Interviewer: The target is a DNA-binding ferritin-like protein of the Dps family, from Actinoplanes xinjiangensis: MGIRDIIEGKKQWRAHVARVKALPPDYRIVYQEMQKYLFKVGPTDLYDGRLLTGIVDFFEEGAAAGKNVLELIGSDVASFCDGLIKDSPTHRL

The starting nanobody, numbered sequentially along its chain, is: QVQLQESGGGLVQAGDSLRLSCAASGRLLSLYPIGWFRQAPGKEREFVAGISRNGGSTHYADFVKGRFTISRDNVKNTVYLQMNSLKPEDTAVYYCAADLGLTLSTLPESYSYWGQGTQVTVSS

Folding the sequences together gives this model.
Amino acid sequence: MGIRDIIEGKKQWRAHVARVKALPPDYRIVYQEMQKYLFKVGPTDLYDGRLLTGIVDFFEEGAAAGKNVLELIGSDVASFCDGLIKDSPTHRL
Amino acid sequence: QVQLQESGGGLVQAGDSLRLSCAASGRLLSLYPIGWFRQAPGKEREFVAGISRNGGSTHYADFVKGRFTISRDNVKNTVYLQMNSLKPEDTAVYYCAADLGLTLSTLPESYSYWGQGTQVTVSS
Repeated sequence: MGIRDIIEGKKQWRAHVARVKALPPDYRIVYQEMQKYLFKVGPTDLYDGRLLTGIVDFFEEGAAAGKNVLELIGSDVASFCDGLIKDSPTHRL
Repeated sequence: QVQLQESGGGLVQAGDSLRLSCAASGRLLSLYPIGWFRQAPGKEREFVAGISRNGGSTHYADFVKGRFTISRDNVKNTVYLQMNSLKPEDTAVYYCAADLGLTLSTLPESYSYWGQGTQVTVSS
């Protein structure tokens, strides 16, 4: 991995963080809890960004449709996350 | 935007099987309940089958129960409709659709994203 790849990764991560910060407050709080949970128990490829970016895409769409975050994912954040990762490789405890 | 693409349609004879695929680019389908709908000429789009976001629940229209099976492969980011024992009345354009809700809906207006459709033609 070259210096260009490291700089590109930091740039993409900063862009991702900016998207999260722009979410409505209820979505942003839930996203942060999901991210903490997924970093603890999530798939080995979490840092490639596909899952996290997919969640932000979904949240932006739900917010644009006028839905609150619980209408999209239900009241149990961990159960939602477990459903997303059940078929993915993970760092097993 | 979710960009859905159906594939697997074609011309077959009564009694044959087809498997339709619904794939997405740029989005994780595992986040969305997915429905299959069909539309014959001159008719309204009607529900065929649906699958919950993680595959835990499926629902089928009465006319297709027992012949069709919906499934999802979240690793391949794809939803399938296996169609067995096809009849001429199954002739239609088949669409996959993605919803932003918690629960599966049989109503086309509940679905936010639609594919362009794949033609299924069943000859006698």

How does it sit?

Designer: All structures and outcomes here are computed, not measured. The binder's CDR1 lies across the target's helices: Leu28 meets Arg50 and Leu51, while Leu31 nestles among Ile55, Phe58, Phe80 and Leu84. The binder's Arg27 and Tyr32 engage acidic Glu61. CDR2 reaches the target's Leu72, Phe80 and Gly83, and CDR3 spans Phe58, Lys67 and Glu71 through Gly74.

Interviewer: What happens with R53N, G101S and L102A?

Designer: The mutant comes out far ahead in the prediction and becomes the best design so far. In CDR2, Asn53 keeps arginine's contacts with the target's Phe80 and Leu72 backbone. In CDR3, Ser101 only grazes the target, while Ala102 trades some side-chain contact for a backbone hydrogen bond to Glu71. The binder's Asn54 gains hydrogen bonds to Ile73 and Ser79. Smaller residues at 53 and 102 may let the loops settle closer, though no change is isolated.

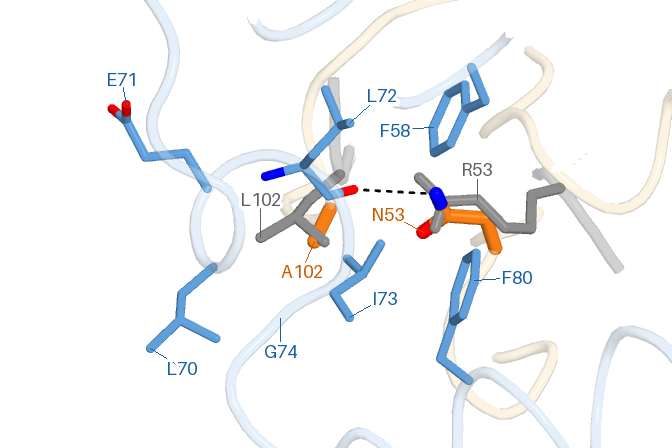
L102A and R53N near the target's Glu71, Leu72 and Phe80, with old side chains gray, new ones orange and target residues blue. Throughout, dashed lines are the polar contacts of just the one model drawn; the text follows the consensus of the predictions, so the two can differ.

Interviewer: Building on that, L31F with L100F?

Designer: The modelled interaction gets much weaker. Both rings meet the same target residues as the leucines, but the binder's Asn54 loses its hydrogen bonds to Ile73 and Ser79. Extra bulk may shift the binder.

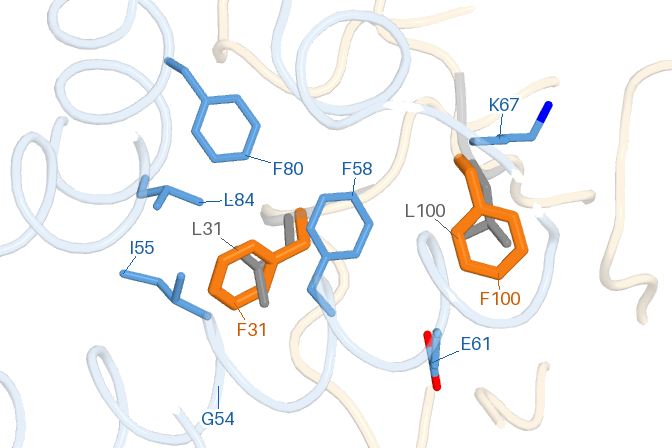
L31F and L100F near the target's Ile55, Phe58 and Lys67.

Interviewer: And Y32A, S101I and A102G?

Designer: They are strongly disfavored by the calculation, which finds no reliable placement. Alanine cannot supply Tyr32's ring against the target's Phe58 or its hydrogen bond to Glu61, but the CDR3 changes could also contribute.

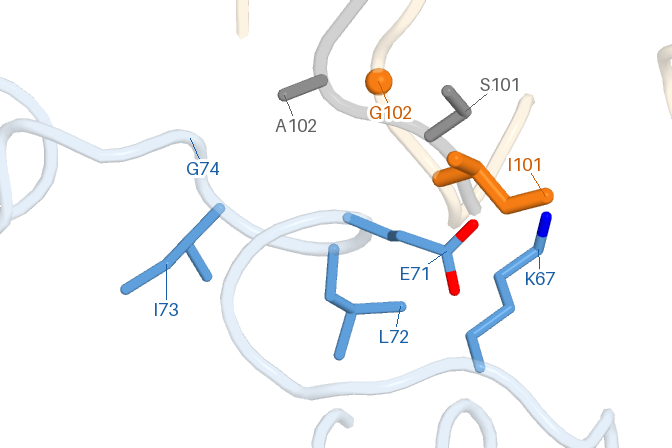
S101I and A102G laid onto the earlier design's pose, near the target's Glu71 and Ile73.

Interviewer: What about L100I alone?

Designer: It comes out behind in the prediction. Isoleucine still touches the target's Phe58, Glu61 and Lys67, yet the binder loses Arg27's salt bridge to Glu61 and Asn54's hydrogen bond to Ser79. Branching nearer the backbone may fit less well.

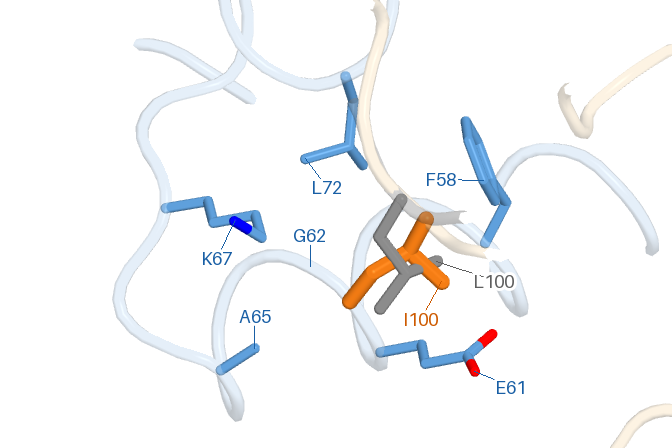
L100I beside the target's Phe58, Glu61 and Lys67.

Interviewer: How does L28G fare?

Designer: It is predicted to destabilize the complex greatly, leaving the pose uncertain. Glycine removes the side chain resting on the target's Leu51 and may also loosen CDR1.

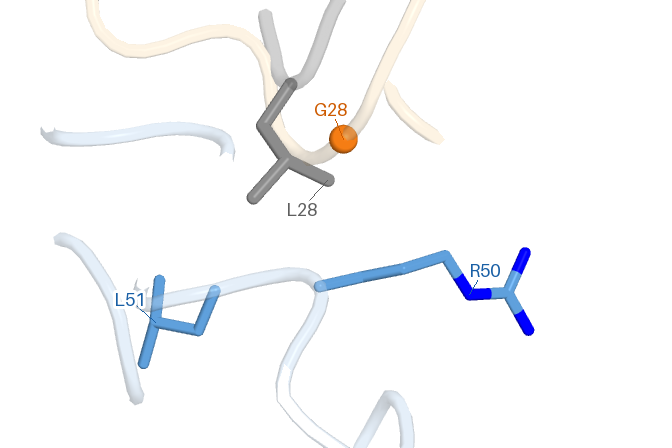
L28G laid onto the earlier design's pose, near the target's Arg50 and Leu51.

Interviewer: Suppose we combine L31I, Y32I and Y113K.

Designer: That mutant falls far behind in the prediction, without a trustworthy pose. It reshapes the binder's contact with the hydrophobic patch and removes the tyrosine hydroxyls, in CDR1 and CDR3, that bond to the target's Glu61. Their effects can't be separated.

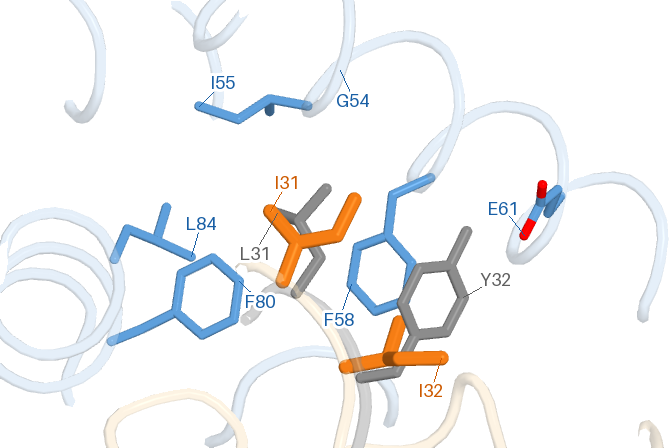
L31I and Y32I laid onto the earlier design's pose, near the target's Phe58, Glu61 and Phe80.

Interviewer: And L31I with G55I and S101T?

Designer: The modelled interaction weakens sharply. Ile31 retains the hydrophobic patch but leaves the target's Gly54, while the binder's Ile55 and Thr101 only brush the surface. Its Asn53 and Asn54 lose hydrogen bonds to the target's backbone, suggesting CDR2 is displaced.

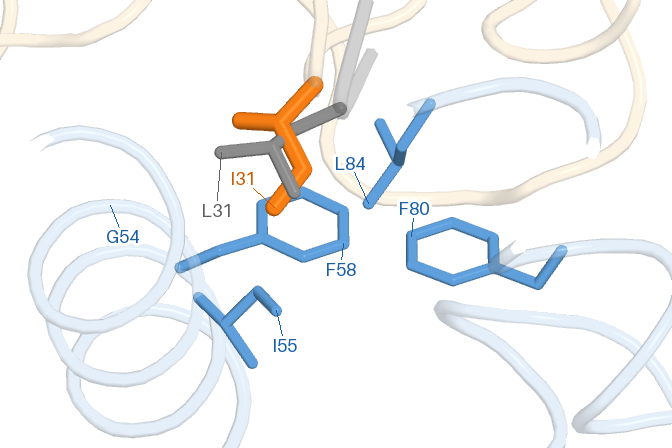
L31I among the target's Gly54, Ile55, Phe58 and Phe80.

Interviewer: What do N53D and G55S do?

Designer: The calculation heavily disfavors them. Asp53 still touches the target's Phe80 but loses the hydrogen bond to Leu72's backbone, plausibly because aspartate lacks the donor that asparagine and arginine offer. Despite new backbone bonds, including Ser55 to the target's Lys86, the binder's Asn54 lets go of Ile73 and Ser79.

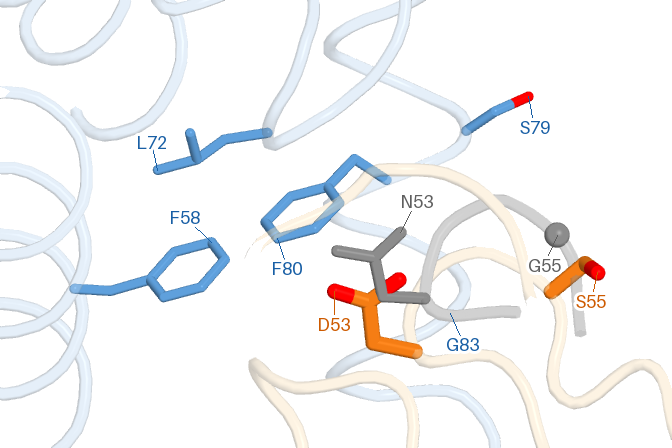
N53D and G55S near the target's Leu72, Ser79 and Phe80.

Interviewer: How about N54S with L100S?

Designer: The pair is predicted to be strongly destabilizing. Ser54 bonds to the backbone of the target's Phe80 instead of Ile73 and Ser79. Ser100 keeps only Phe58, losing Glu61 and Lys67. A new salt bridge from the binder's Asp99 to Lys67 apparently cannot compensate.

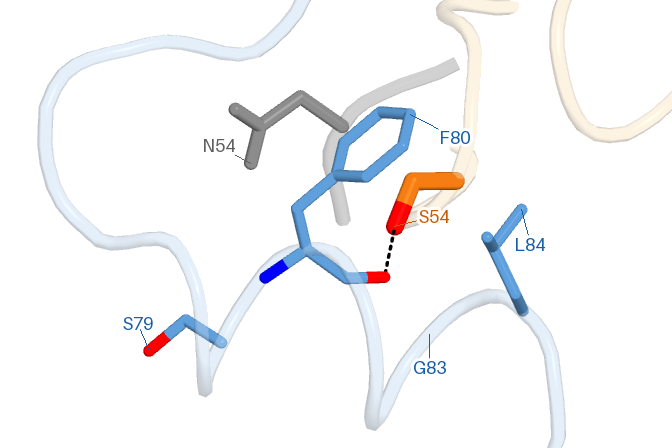
N54S near the target's Ser79 and Phe80, with the old binder laid onto the new pose.

Interviewer: What does L31R do?

Designer: It comes out far behind in the prediction, with no dependable binding arrangement. Leucine sits among the target's Ile55, Phe58, Phe80 and Leu84, where burying a charge would probably be costly.

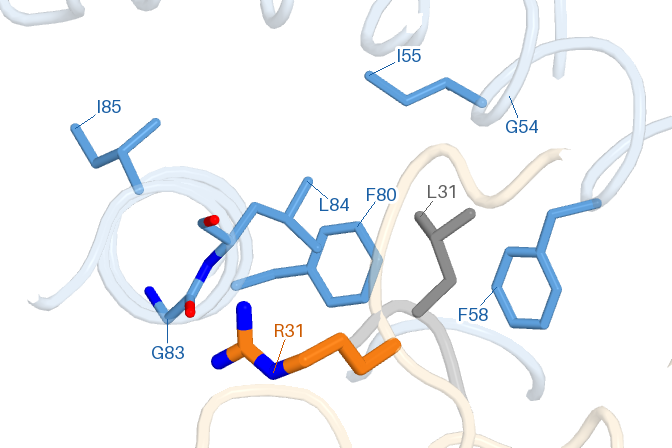
L31R laid onto the earlier design's pose, among the target's Ile55, Phe58, Phe80 and Leu84.

Interviewer: And Y32R?

Designer: The modelled interaction gets far weaker, and the placement is again uncertain. Arginine could in principle pair with the target's Glu61, but tyrosine bonds there while also laying a ring against Phe58. That combination seems to matter.

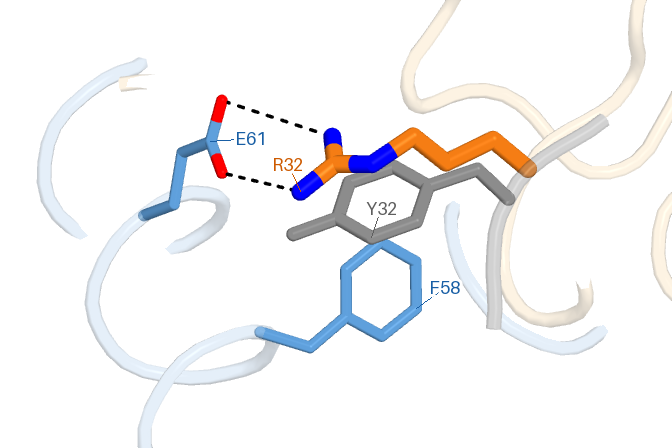
Y32R near the target's Phe58 and Glu61.

Interviewer: What follows from L28Y, N54V and S101N?

Designer: The prediction is about level, so the best design so far stays. Tyr28 adds the target's Arg50 to its Leu51 contact, and Asn101 hydrogen-bonds to Lys67. Val54 touches Ile73 but gives up asparagine's hydrogen bonds. Gains and losses may cancel.

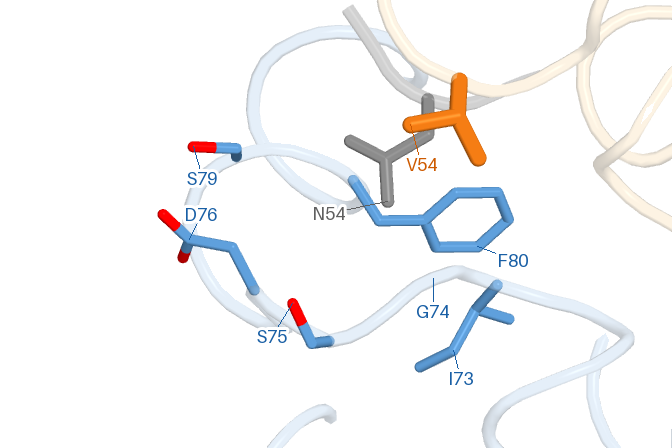
N54V near the target's Ile73, Ser79 and Phe80.

Interviewer: And R27K, S101D and Y113K together?

Designer: They are strongly disfavored by the calculation. Asp101 forms a salt bridge with the target's Lys67, but neither new lysine keeps its predecessor's bond to Glu61. The binder's Asn54 also loses its bonds to Ile73 and Ser79. Complementary charge alone seems insufficient.

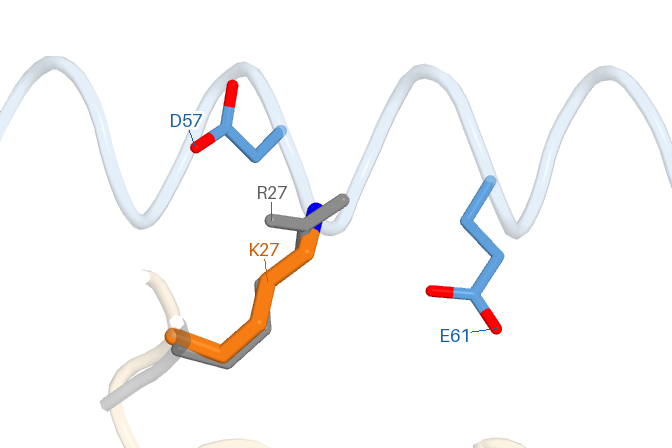
R27K near the target's Asp57 and Glu61.

Interviewer: What about N53R with L100T?

Designer: This mutant trails badly in the prediction and has no credible pose. Arg53 reaches the target's Leu72 and Phe80 in the starting design, so suspicion falls on shorter, polar threonine replacing leucine against Phe58, though that is only an inference.

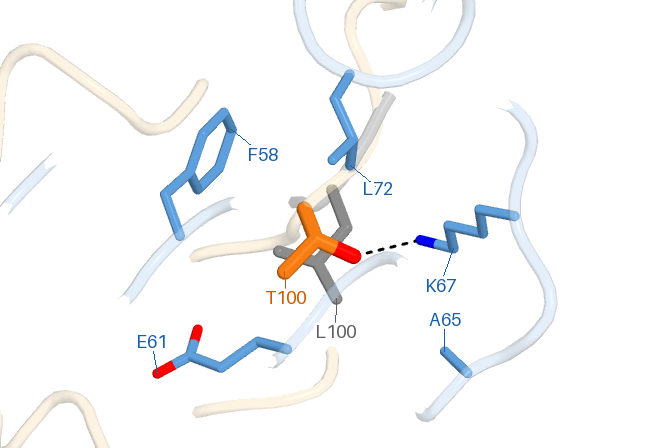
L100T near the target's Phe58, Glu61 and Lys67.

Interviewer: How does P33T do?

Designer: It is predicted to stabilize the complex, and becomes the best design so far. Neither residue at this CDR1 position touches the target steadily. However, the binder's Gly55, Ser101 and Ala102 gain hydrogen bonds to Ser79, Glu71 and Leu72, respectively. Releasing proline's backbone constraint may help neighboring loops settle.

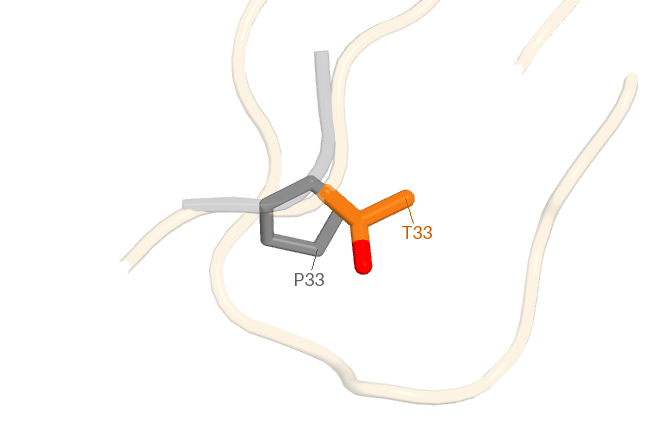
P33T, with no target residue close enough to be drawn.

Interviewer: With that carried forward, L100Y?

Designer: The modelled interaction becomes much weaker. Tyrosine keeps the target's Phe58 and Lys67 and reaches Gly62 and Ala65, but leaves Glu61. The binder's Asn54 and Gly55 lose contacts with Ser79, so the larger ring may tilt the binder.

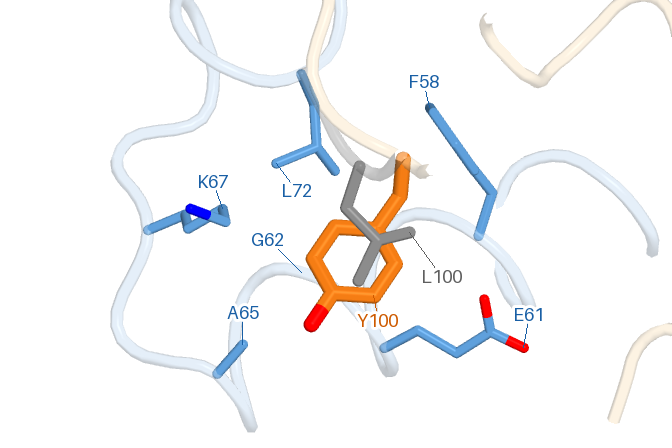
L100Y among the target's Phe58, Gly62, Ala65 and Lys67.

Interviewer: And L28F with Y113P?

Designer: The mutant is favored by the calculation and becomes the best design so far. Phe28 covers the target's Arg50 as well as Leu51, plausibly a better use of that surface. Pro113 gives up tyrosine's contacts with Glu61, and the binder's Ser101 loses its bond to Glu71. The contacts don't fully explain the gain, and neither change is tested alone.

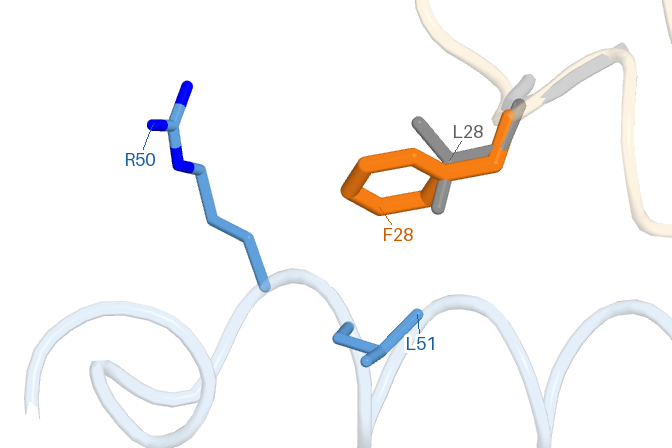
L28F beside the target's Arg50 and Leu51.

Interviewer: Which design is best overall?

Designer: That one, carrying L28F, P33T, R53N, G101S, L102A and Y113P. It comes out far ahead of the start in the prediction, with a confidently modelled interface: QVQLQESGGGLVQAGDSLRLSCAASGRFLSLYTIGWFRQAPGKEREFVAGISNNGGSTHYADFVKGRFTISRDNVKNTVYLQMNSLKPEDTAVYYCAADLSATLSTLPESYSPWGQGTQVTVSS

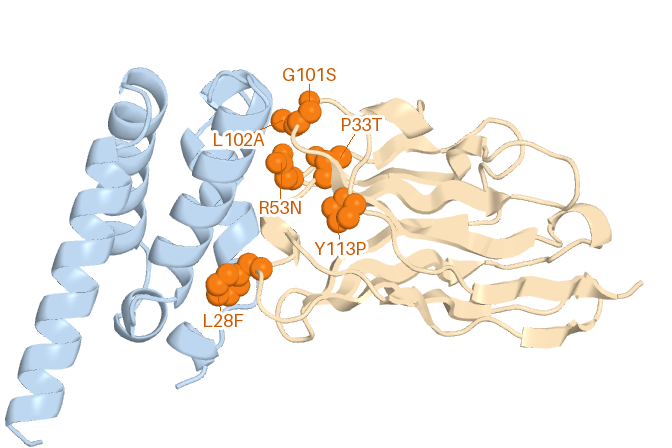
The final complex, target pale blue and binder pale orange, with side chains that differ from the start as orange spheres.

Interviewer: So what does this target want from a binder?

Designer: The predictions favor Leu31 in the target's hydrophobic patch, with Tyr32 and Leu100 against Phe58. The best design also has Arg27 pairing with Glu61 and a large hydrophobic residue at binder position 28 over Arg50 and Leu51.

Around that core, they favor close hydrogen bonding: the binder's Asn53, Asn54, Gly55 and small Ala102 follow the target from Glu71 to Phe80, while framework Asn74 meets the backbone of Gly83 and Lys86. Threonine beats proline at binder position 33, whereas Asn54 and Tyr113 can be replaced in some combinations.

The calculations argue against glycine at binder position 28, arginine at 31 or 32, and isoleucine or tyrosine at 100. Aspartate at 53 and larger residues at 55 also look risky, though they appear only alongside other changes.